The target is the YjbR protein from Actinomycetes.

Target sequence: MAVIEDVRALGSQLERSYPVYVRGRLKFRVKQIVYVAFSLDEAVMGFAFPKQERGALVAGEPEKFRLPSDSDMRFNWVHAELAALDPTEARELVVDAWRMVVPQKVSRAYDLTHPGGPG

Starting nanobody, numbered sequentially along its chain: EVQLQASGGGFVQPGGSLRLSCAASGYTSSRGRIGWFRQAPGKEREFVSAIRSTRSASTYYADSVKGRFTISRDNSKNTVYLQMNSLRAEDTATYYCAPRYLGNLDDREFDDDYWGQGTQVTVSS

Co-folded model of the target and the binder:
Amino acid sequence: MAVIEDVRALGSQLERSYPVYVRGRLKFRVKQIVYVAFSLDEAVMGFAFPKQERGALVAGEPEKFRLPSDSDMRFNWVHAELAALDPTEARELVVDAWRMVVPQKVSRAYDLTHPGGPG
Amino acid sequence: EVQLQASGGGFVQPGGSLRLSCAASGYTSSRGRIGWFRQAPGKEREFVSAIRSTRSASTYYADSVKGRFTISRDNSKNTVYLQMNSLRAEDTATYYCAPRYLGNLDDREFDDDYWGQGTQVTVSS
Repeated sequence: MAVIEDVRALGSQLERSYPVYVRGRLKFRVKQIVYVAFSLDEAVMGFAFPKQERGALVAGEPEKFRLPSDSDMRFNWVHAELAALDPTEARELVVDAWRMVVPQKVSRAYDLTHPGGPG
Repeated sequence: EVQLQASGGGFVQPGGSLRLSCAASGYTSSRGRIGWFRQAPGKEREFVSAIRSTRSASTYYADSVKGRFTISRDNSKNTVYLQMNSLRAEDTATYYCAPRYLGNLDDREFDDDYWGQGTQVTVSS
């Protein structure tokens, strides 16, 4: 079962990433782009995910993933129930969301220094 | 550096089967999402299937292939497979594997080196 503490450190450890709070909600940003955001009760993690694939993701694992609100459907975004994830899975989702908002060379440099994945 | 090489395409009759391979070098098999995409002549590249974790249970599929295609990962060989069963003419395409789909979240366009050559699957009677 994953909790926000399983992924909190990644928001400041991933290159170019920094955490912010907006109206009490934790978010991870690169430049001006939010790639992860948490609900106020910290039970739900929103994260960058290709909109072309998210219907398939939700259909395959509906206990873990949900579509965002109708107004957010235009963005590359999906929601996860943190308690339905294990901590390694949650960290992988955060790193993959971060890869969408950094240059490919930055994403690859992470792989060279983390051969076992997010730890 | 890290490269993904797709292979295993061929000619097959409708109803037939093929298994595609996506061989990774470096650390790709221990990281992130690896997905299959395809592009038929005159069409946009579309999502087929992905495995999003080093654990094989984390898979998802486009509606058009669900129930016919199975994605899997062999960590000992750093290879992701796409088993394609019950093939149809509309599955004819060049198939590519890649670690992520390009989105519009300030991503730069990637050139042909990102996608590589792909592997051709032709389903014809």

All structures and binding effects described here are computed predictions rather than experimental measurements.

Problem: What does Y27A+R31W+S58A+Y101F, spread across all three CDR loops, do to the starting nanobody?

Solution: Predicted affinity falls sharply. In the starting binder, Tyr27 rests against target Leu112 and Pro115, and Arg31 hydrogen-bonds to that proline's backbone, while Ser58 and Tyr101 make little or no contact. Losing the two CDR1 contacts may be the cause, but the variant cannot be placed reliably on the target.

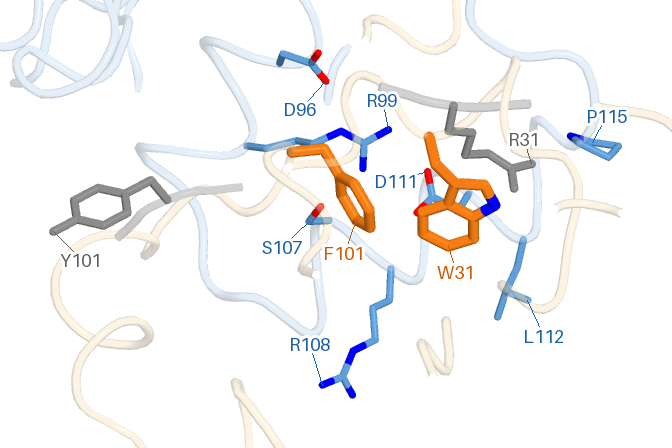
Y101F and R31W overlaid on the earlier pose near target Asp96, Arg99 and Pro115, with old side chains gray, new ones orange and target residues blue. Dashes in these pictures mark polar contacts in a single prediction; some don't hold up in repeat predictions, and the text doesn't count them.

Problem: How does the starting design respond to R31D+F110Y?

Solution: Predicted binding is greatly reduced, and no dependable complex emerges. Binder position 31 reverses its charge, and aspartate cannot donate a hydrogen bond to target Pro115 as arginine does. Binder Phe110, which lies against target Gln104, also gains a hydroxyl, so either mutation could be responsible.

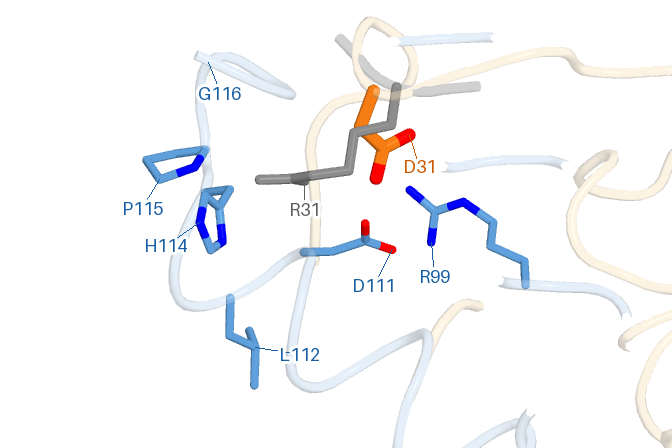
R31D overlaid on the earlier pose, near target Asp111 and Pro115.

Problem: What happens with S30T+G32E+T59K+R100W?

Solution: Predicted affinity drops steeply. Binder Ser30 and Thr59 have no stable contacts to lose, while Gly32 and Arg100 only graze target Asp96 and Met100, respectively. A glutamate near Asp96 might be repelled, and tryptophan might crowd the interface, but the modelled complex is too uncertain to tell.

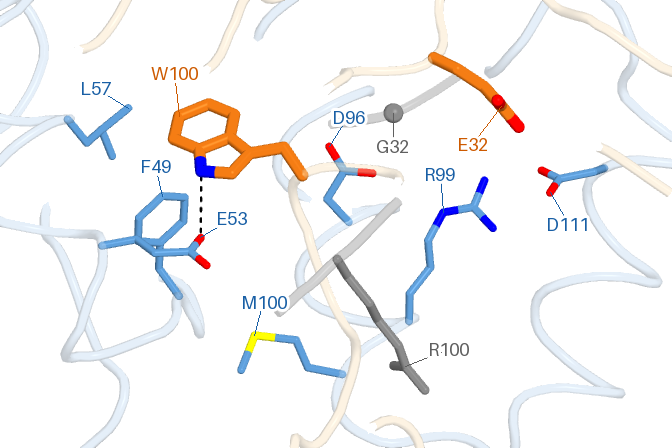
R100W and G32E with target Glu53, Asp96 and Met100.

Problem: Does Y27H+S58E+L105A+F110W help or hurt?

Solution: It greatly reduces predicted binding and leaves no trustworthy pose. Three packing residues change together: binder Tyr27, Leu105 and Phe110, which meet target Leu112, Val101 and Gln104. The new Glu58 also puts an acid where serine skims target Glu61 and Glu89, a possible source of repulsion.

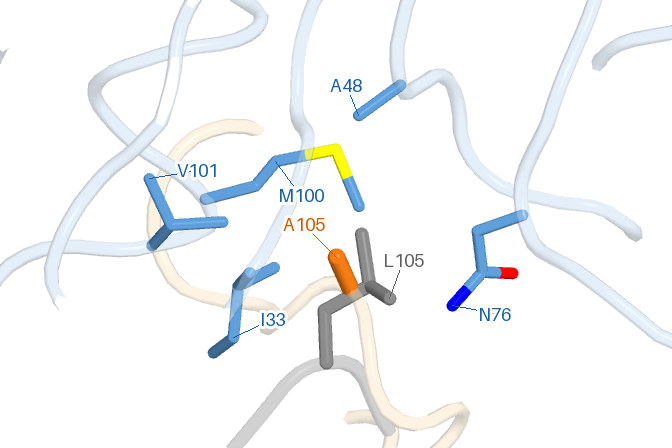
L105A with target Asn76, Met100 and Val101.

Problem: What comes of adding S30G+T54A+S56T+L105E to the starting design?

Solution: Predicted affinity rises, and this variant becomes the current lead. Where binder Ser56 has no lasting contact, Thr56 nestles against target Thr88 and Glu89 and hydrogen-bonds to Glu92. Its neighbor Arg55 gains packing on target Thr88. Threonine keeps serine's hydroxyl and adds a methyl group, which plausibly suits this helical surface.

Binder Gly30, Ala54 and Glu105 make no stable contacts, and the packing of Leu105 on target Val101 is lost. Thr56 is the likeliest contributor, though it is not tested alone. All four mutations carry forward.

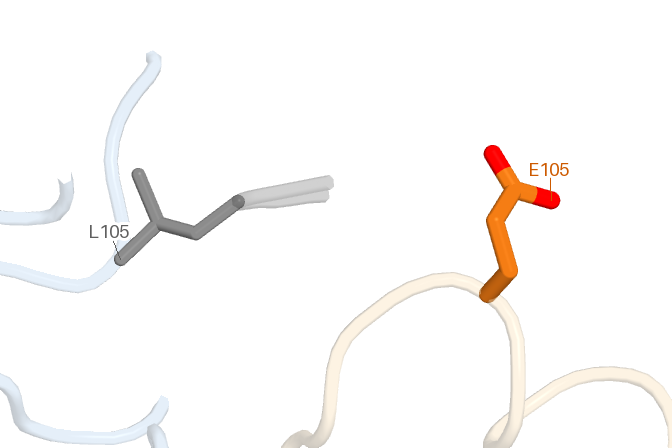
L105E with the old binder laid onto the new pose, and no target residue near enough to draw.

Problem: How does the current lead fare with S53T+T56A+R100G+Y101N?

Solution: Its predicted affinity falls a long way. Binder positions 53 and 56 both lose hydrogen bonds to target Glu92, and Ala56 gives up the threonine's packing. Removing binder Arg100 breaks the salt bridge it makes with target Glu53 in the current lead. Binder Asn101 trades tyrosine's packing on target Arg99 for contact with Asp96, including a hydrogen bond to its backbone, apparently too little compensation.

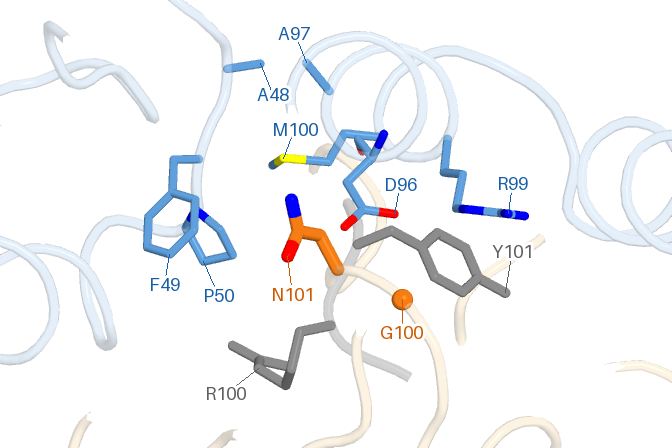
Y101N and R100G with target Asp96, Arg99 and Met100.

Problem: What is the effect of Y27W+S29G+R55S+G103Q?

Solution: Predicted binding is essentially unchanged, so the current lead stays. Binder Arg55 contacts target Thr88 and the backbone of Gly116 and Pro118, whereas Ser55 hydrogen-bonds to target Glu92. Binder Gln103 adds packing and a backbone hydrogen bond with target Met100, and positions 27 and 29 remain peripheral. Gains and losses may simply cancel.

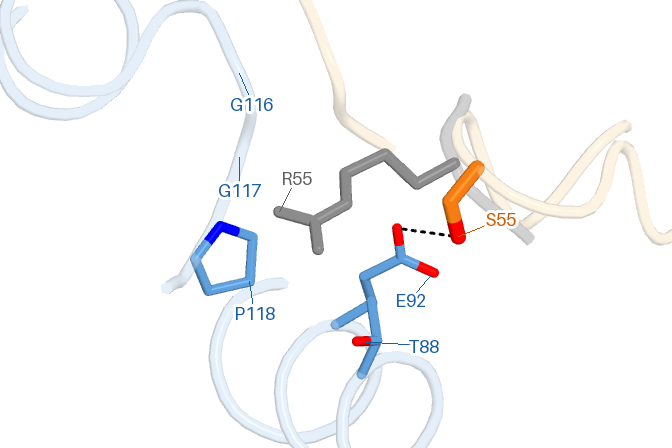
R55S with target Thr88, Glu92 and Gly116.

Problem: Where does S29R+R31L+R100K+G103M take the current lead?

Solution: Predicted binding is reduced, and the nanobody shifts on the target. Its Leu31 cannot reproduce arginine's hydrogen bond to the backbone of target Gly116. Binder Lys100 keeps a positive charge but loses the salt bridge to target Glu53, settling against Gln104 and near the like-charged Arg108. These losses probably outweigh the packing of binder Met103 on target Met100. The new Arg29 only brushes target Pro115.

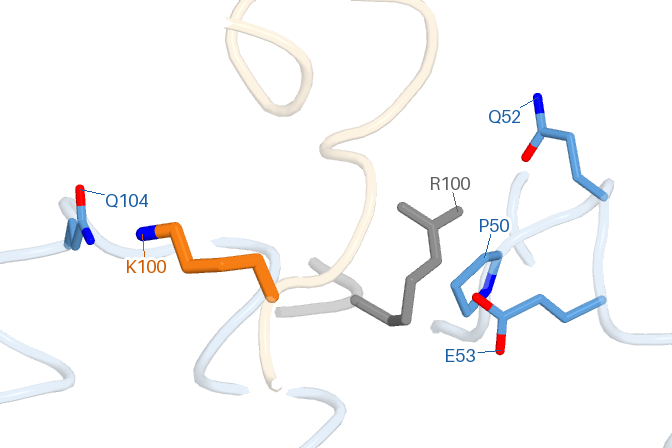
R100K with target Glu53 and Gln104.

Problem: What about R31A+R55I+A57G+L102A?

Solution: Predicted affinity falls, again with a shifted pose. Binder Ala31 loses the hydrogen bond to target Gly116. Binder Ile55 lies against target Thr88, Glu92, Gly116 and Gly117 but lacks arginine's hydrogen bonds, while Gly57 and Ala102 on the binder touch little or nothing. A looser hold on the target's C-terminal loop is a reasonable explanation.

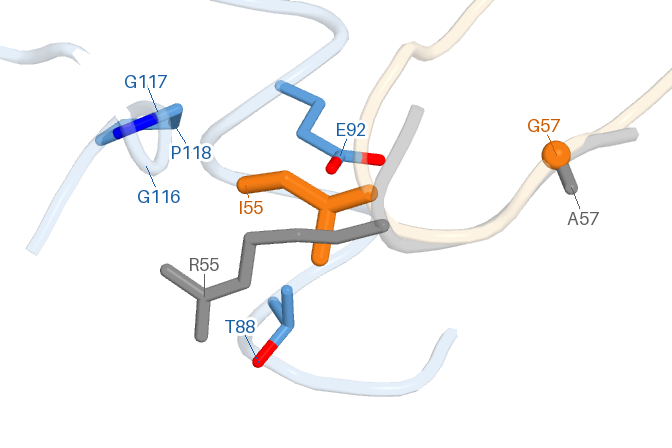
R55I and A57G with target Thr88, Glu92 and Gly117.

Problem: What does the CDR1 pair T28N+R31A do?

Solution: It reduces predicted binding. Binder Asn28 gains a hydrogen bond to target Asp111, Ala31 packs against the same residue, and CDR3 adds hydrogen bonds to target Met100 and Gln104. Those gains would suggest the opposite result, so the lost bond from binder Arg31 to target Gly116 may matter more.

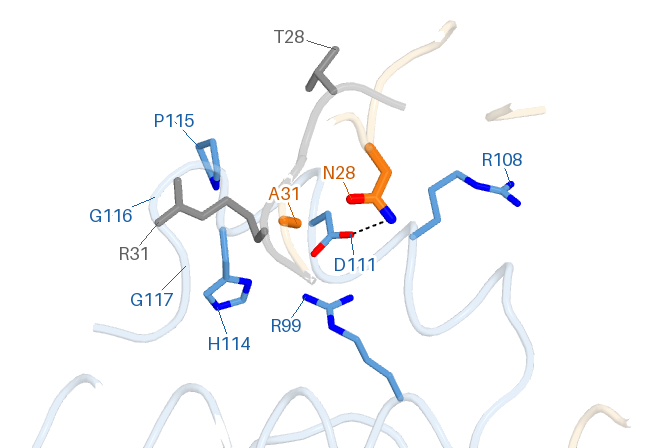
R31A and T28N with target Asp111, Pro115 and Gly116.

Problem: How does R31L+R33E+R52Y+F110N compare with the current lead?

Solution: Predicted affinity is far lower, with no convincing pose. In the current lead, Arg33 forms a salt bridge with target Asp96, and Arg52 pairs with target Glu61 and Glu89. Reversing one charge and removing the other probably spoils the match to this acidic surface. Binder Arg31 is lost too, while Phe110 has no stable contact at this stage.

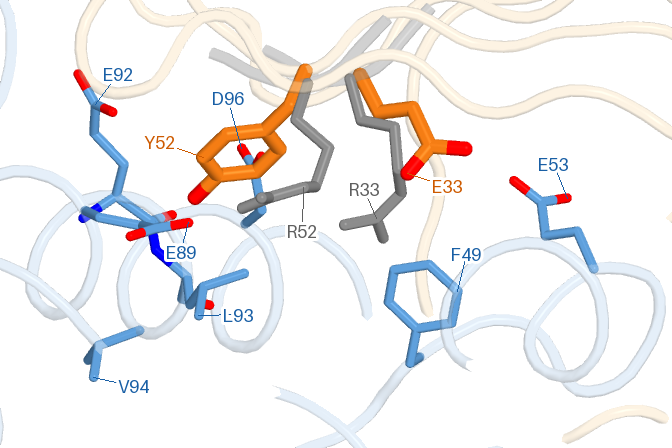
R52Y and R33E overlaid on the earlier pose, near target Phe49, Glu89 and Asp96.

Problem: What follows from S53G+R108D?

Solution: Predicted affinity rises sharply, and both mutations join the current lead. Binder Gly53 gives up serine's hydrogen bond to target Glu92, but neighboring Ala54 gains a backbone hydrogen bond to that glutamate. Binder Arg33 adds one to target Asp96, and framework Phe37 replaces Tyr60 in packing against target Glu53.

Glycine's flexibility may let CDR2 settle more favorably. Binder position 108 has no stable contact before or after, but an indirect effect of its charge reversal cannot be excluded.

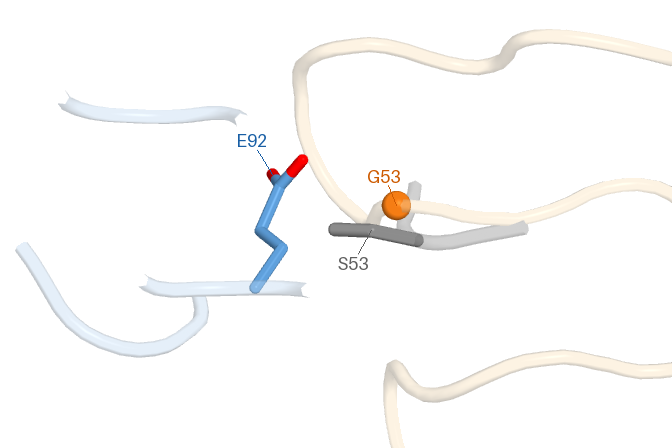
S53G beside target Glu92.

Problem: How does this new lead respond to T28L+R33A+A54I+R55I?

Solution: Predicted binding is strongly reduced. Binder Ala33 loses all of arginine's contacts with target Phe49, Pro50 and Asp96. The isoleucines at 54 and 55 keep their backbone hydrogen bonds to target Glu92, although the bond to Gly116 goes, and binder position 28 has little to lose. The emptied site at 33 is the leading suspect.

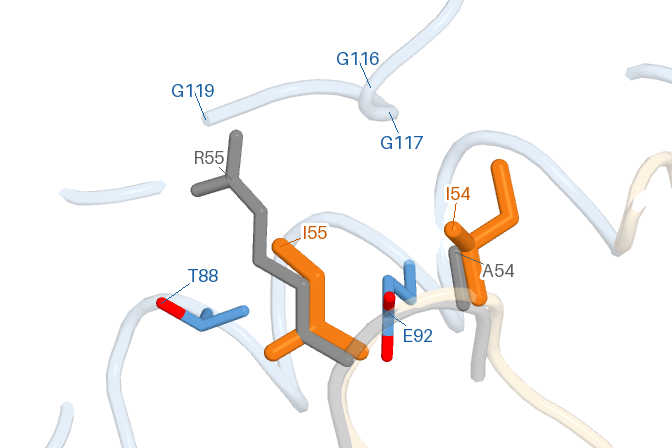
R55I and A54I with target Thr88, Glu92 and Gly116.

Problem: What results from G30T+R33L+R52K+Y101D?

Solution: Predicted affinity falls heavily, and the binder's placement becomes uncertain. Its Leu33 offers no polar side chain to target Asp96, and Lys52 may not span target Glu61 and Glu89 as arginine's broad tip does. Binder Tyr101, which contacts target Gln52 and Glu53, becomes an acid that could be repelled there. Only position 30 has no contact at stake.

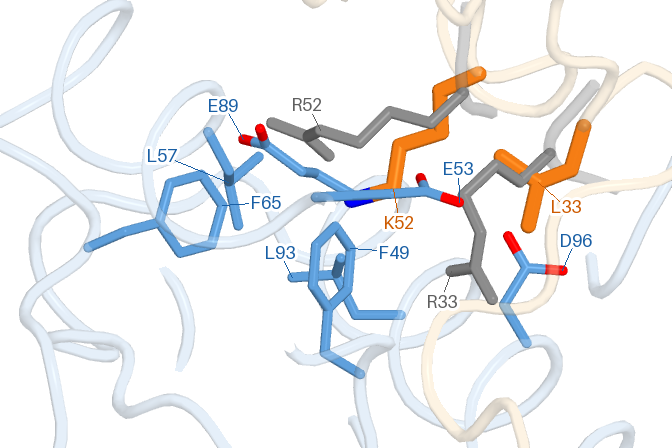
R52K and R33L overlaid on the earlier pose, near target Phe65, Glu89 and Asp96.

Problem: What does R33T+R55I do to the current lead?

Solution: Predicted binding holds about level, and the variant is not adopted. Binder Thr33 hydrogen-bonds to target Asp96, while Ile55 preserves packing on target Thr88 and the backbone bond to Glu92. The pose shifts, costing contacts with target Pro115 and Gln52, but binder Arg100 gains a salt bridge to target Glu53. Arginine at 33 is therefore replaceable here, perhaps because threonine still engages Asp96.

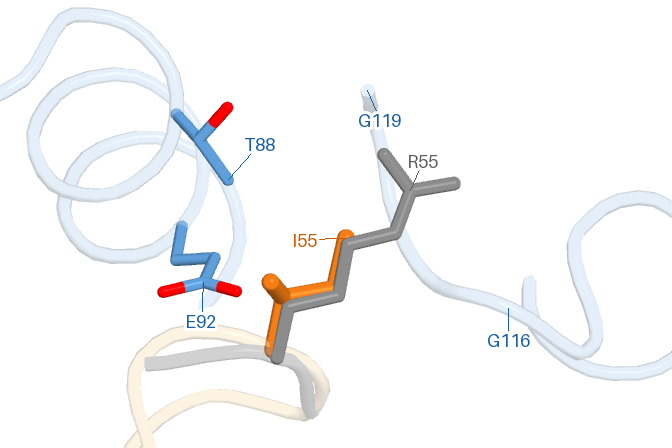
R55I with target Thr88, Glu92 and Gly116.

Problem: What happens when R33G+Y101G removes two side chains?

Solution: Predicted affinity plunges, and no reliable pose remains. The binder loses the side chains that cover target Phe49, Pro50, Asp96 and Gln52. Glycine can still form backbone hydrogen bonds, but it offers little packing and may loosen both loops.

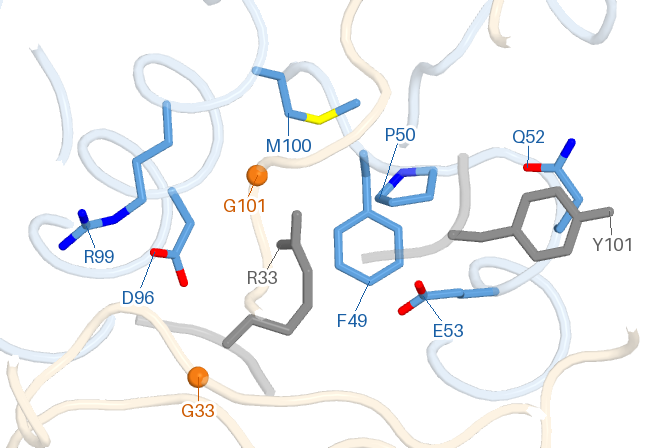
R33G and Y101G overlaid on the earlier pose, near target Phe49, Gln52 and Asp96.

Problem: How does the CDR3 pair Y101F+E109L fare?

Solution: Predicted binding is reduced. Binder Tyr101 rests on target Gln52 and makes a backbone hydrogen bond to Glu53, whereas Phe101 sits against target Arg99. Packing by binder Phe37 and Arg100 is also lost, though other contacts appear. The hydroxyl may help position the loop, but binder Leu109, now just reaching target Gln52, could share responsibility.

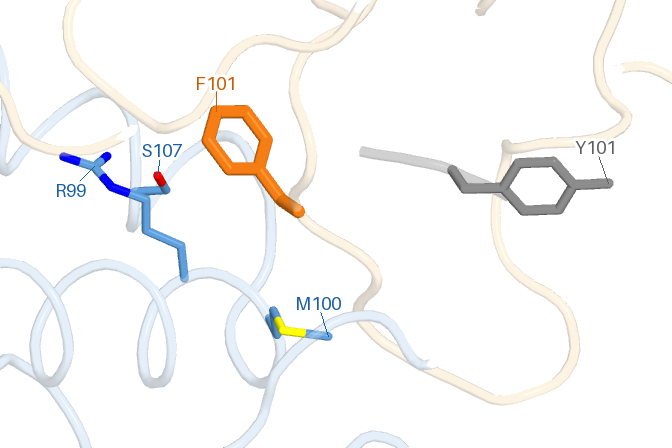
Y101F with the old binder laid onto the new pose, near target Arg99 and Met100.

Problem: What is the outcome of R33G+Y101M?

Solution: Predicted affinity falls far below that of the current lead, without a credible pose. Binder Gly33 again lacks a side chain for target Phe49, Pro50 and Asp96. Methionine at binder position 101 offers bulk but no ring or hydroxyl, and it may be a poor substitute against target Gln52.

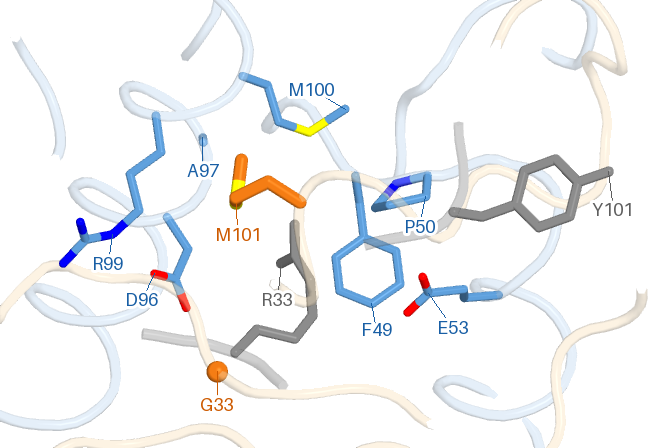
R33G and Y101M overlaid on the earlier pose, near target Phe49, Pro50 and Asp96.

The best design overall carries S30G+S53G+T54A+S56T+L105E+R108D, with a confidently modelled interface and much higher predicted affinity than the start.

Final sequence: EVQLQASGGGFVQPGGSLRLSCAASGYTSGRGRIGWFRQAPGKEREFVSAIRGARTASTYYADSVKGRFTISRDNSKNTVYLQMNSLRAEDTATYYCAPRYLGNEDDDEFDDDYWGQGTQVTVSS

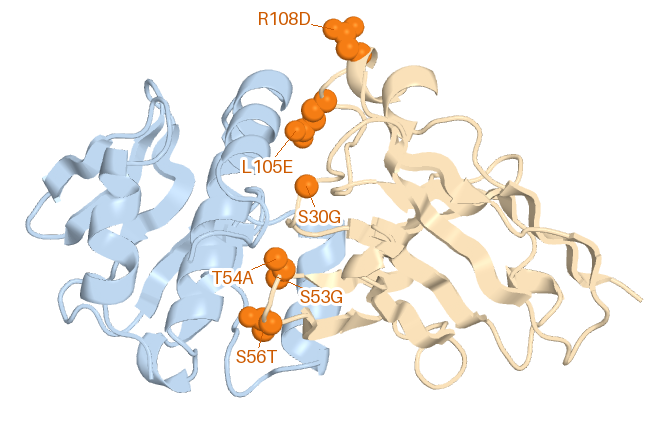
The final complex, with the target pale blue, the binder pale orange and side chains that differ from the start as orange spheres.

The predictions favor a binder whose CDR2 fits closely against the target's acidic helix. That means Arg52 pairing with target Glu61 and Glu89, glycine at 53, and threonine at 56 for packing and a hydrogen bond to target Glu92. Binder residues 54 to 56 also hold Glu92 through backbone bonds, which may explain why position 55 can accept serine or isoleucine.

Elsewhere, the models prefer a side chain at binder position 33 that can engage target Asp96, either arginine or threonine. They also favor keeping binder Arg31 against the target's C-terminal loop, and binder Arg100 and Tyr101 beside target Pro50, Gln52 and Glu53. The framework aromatics Phe37, Phe47 and Tyr60, never mutated here, cover the patch around target Glu53 and Ala56, while binder Glu105 ends up paired with target Lys51.

The changes to avoid are acidic, nonpolar or glycine residues at binder position 33, and replacements of Arg31, Arg52, Arg100 or Tyr101. Every variant containing one has reduced predicted binding, although each carries other mutations too, so the individual costs remain inferences.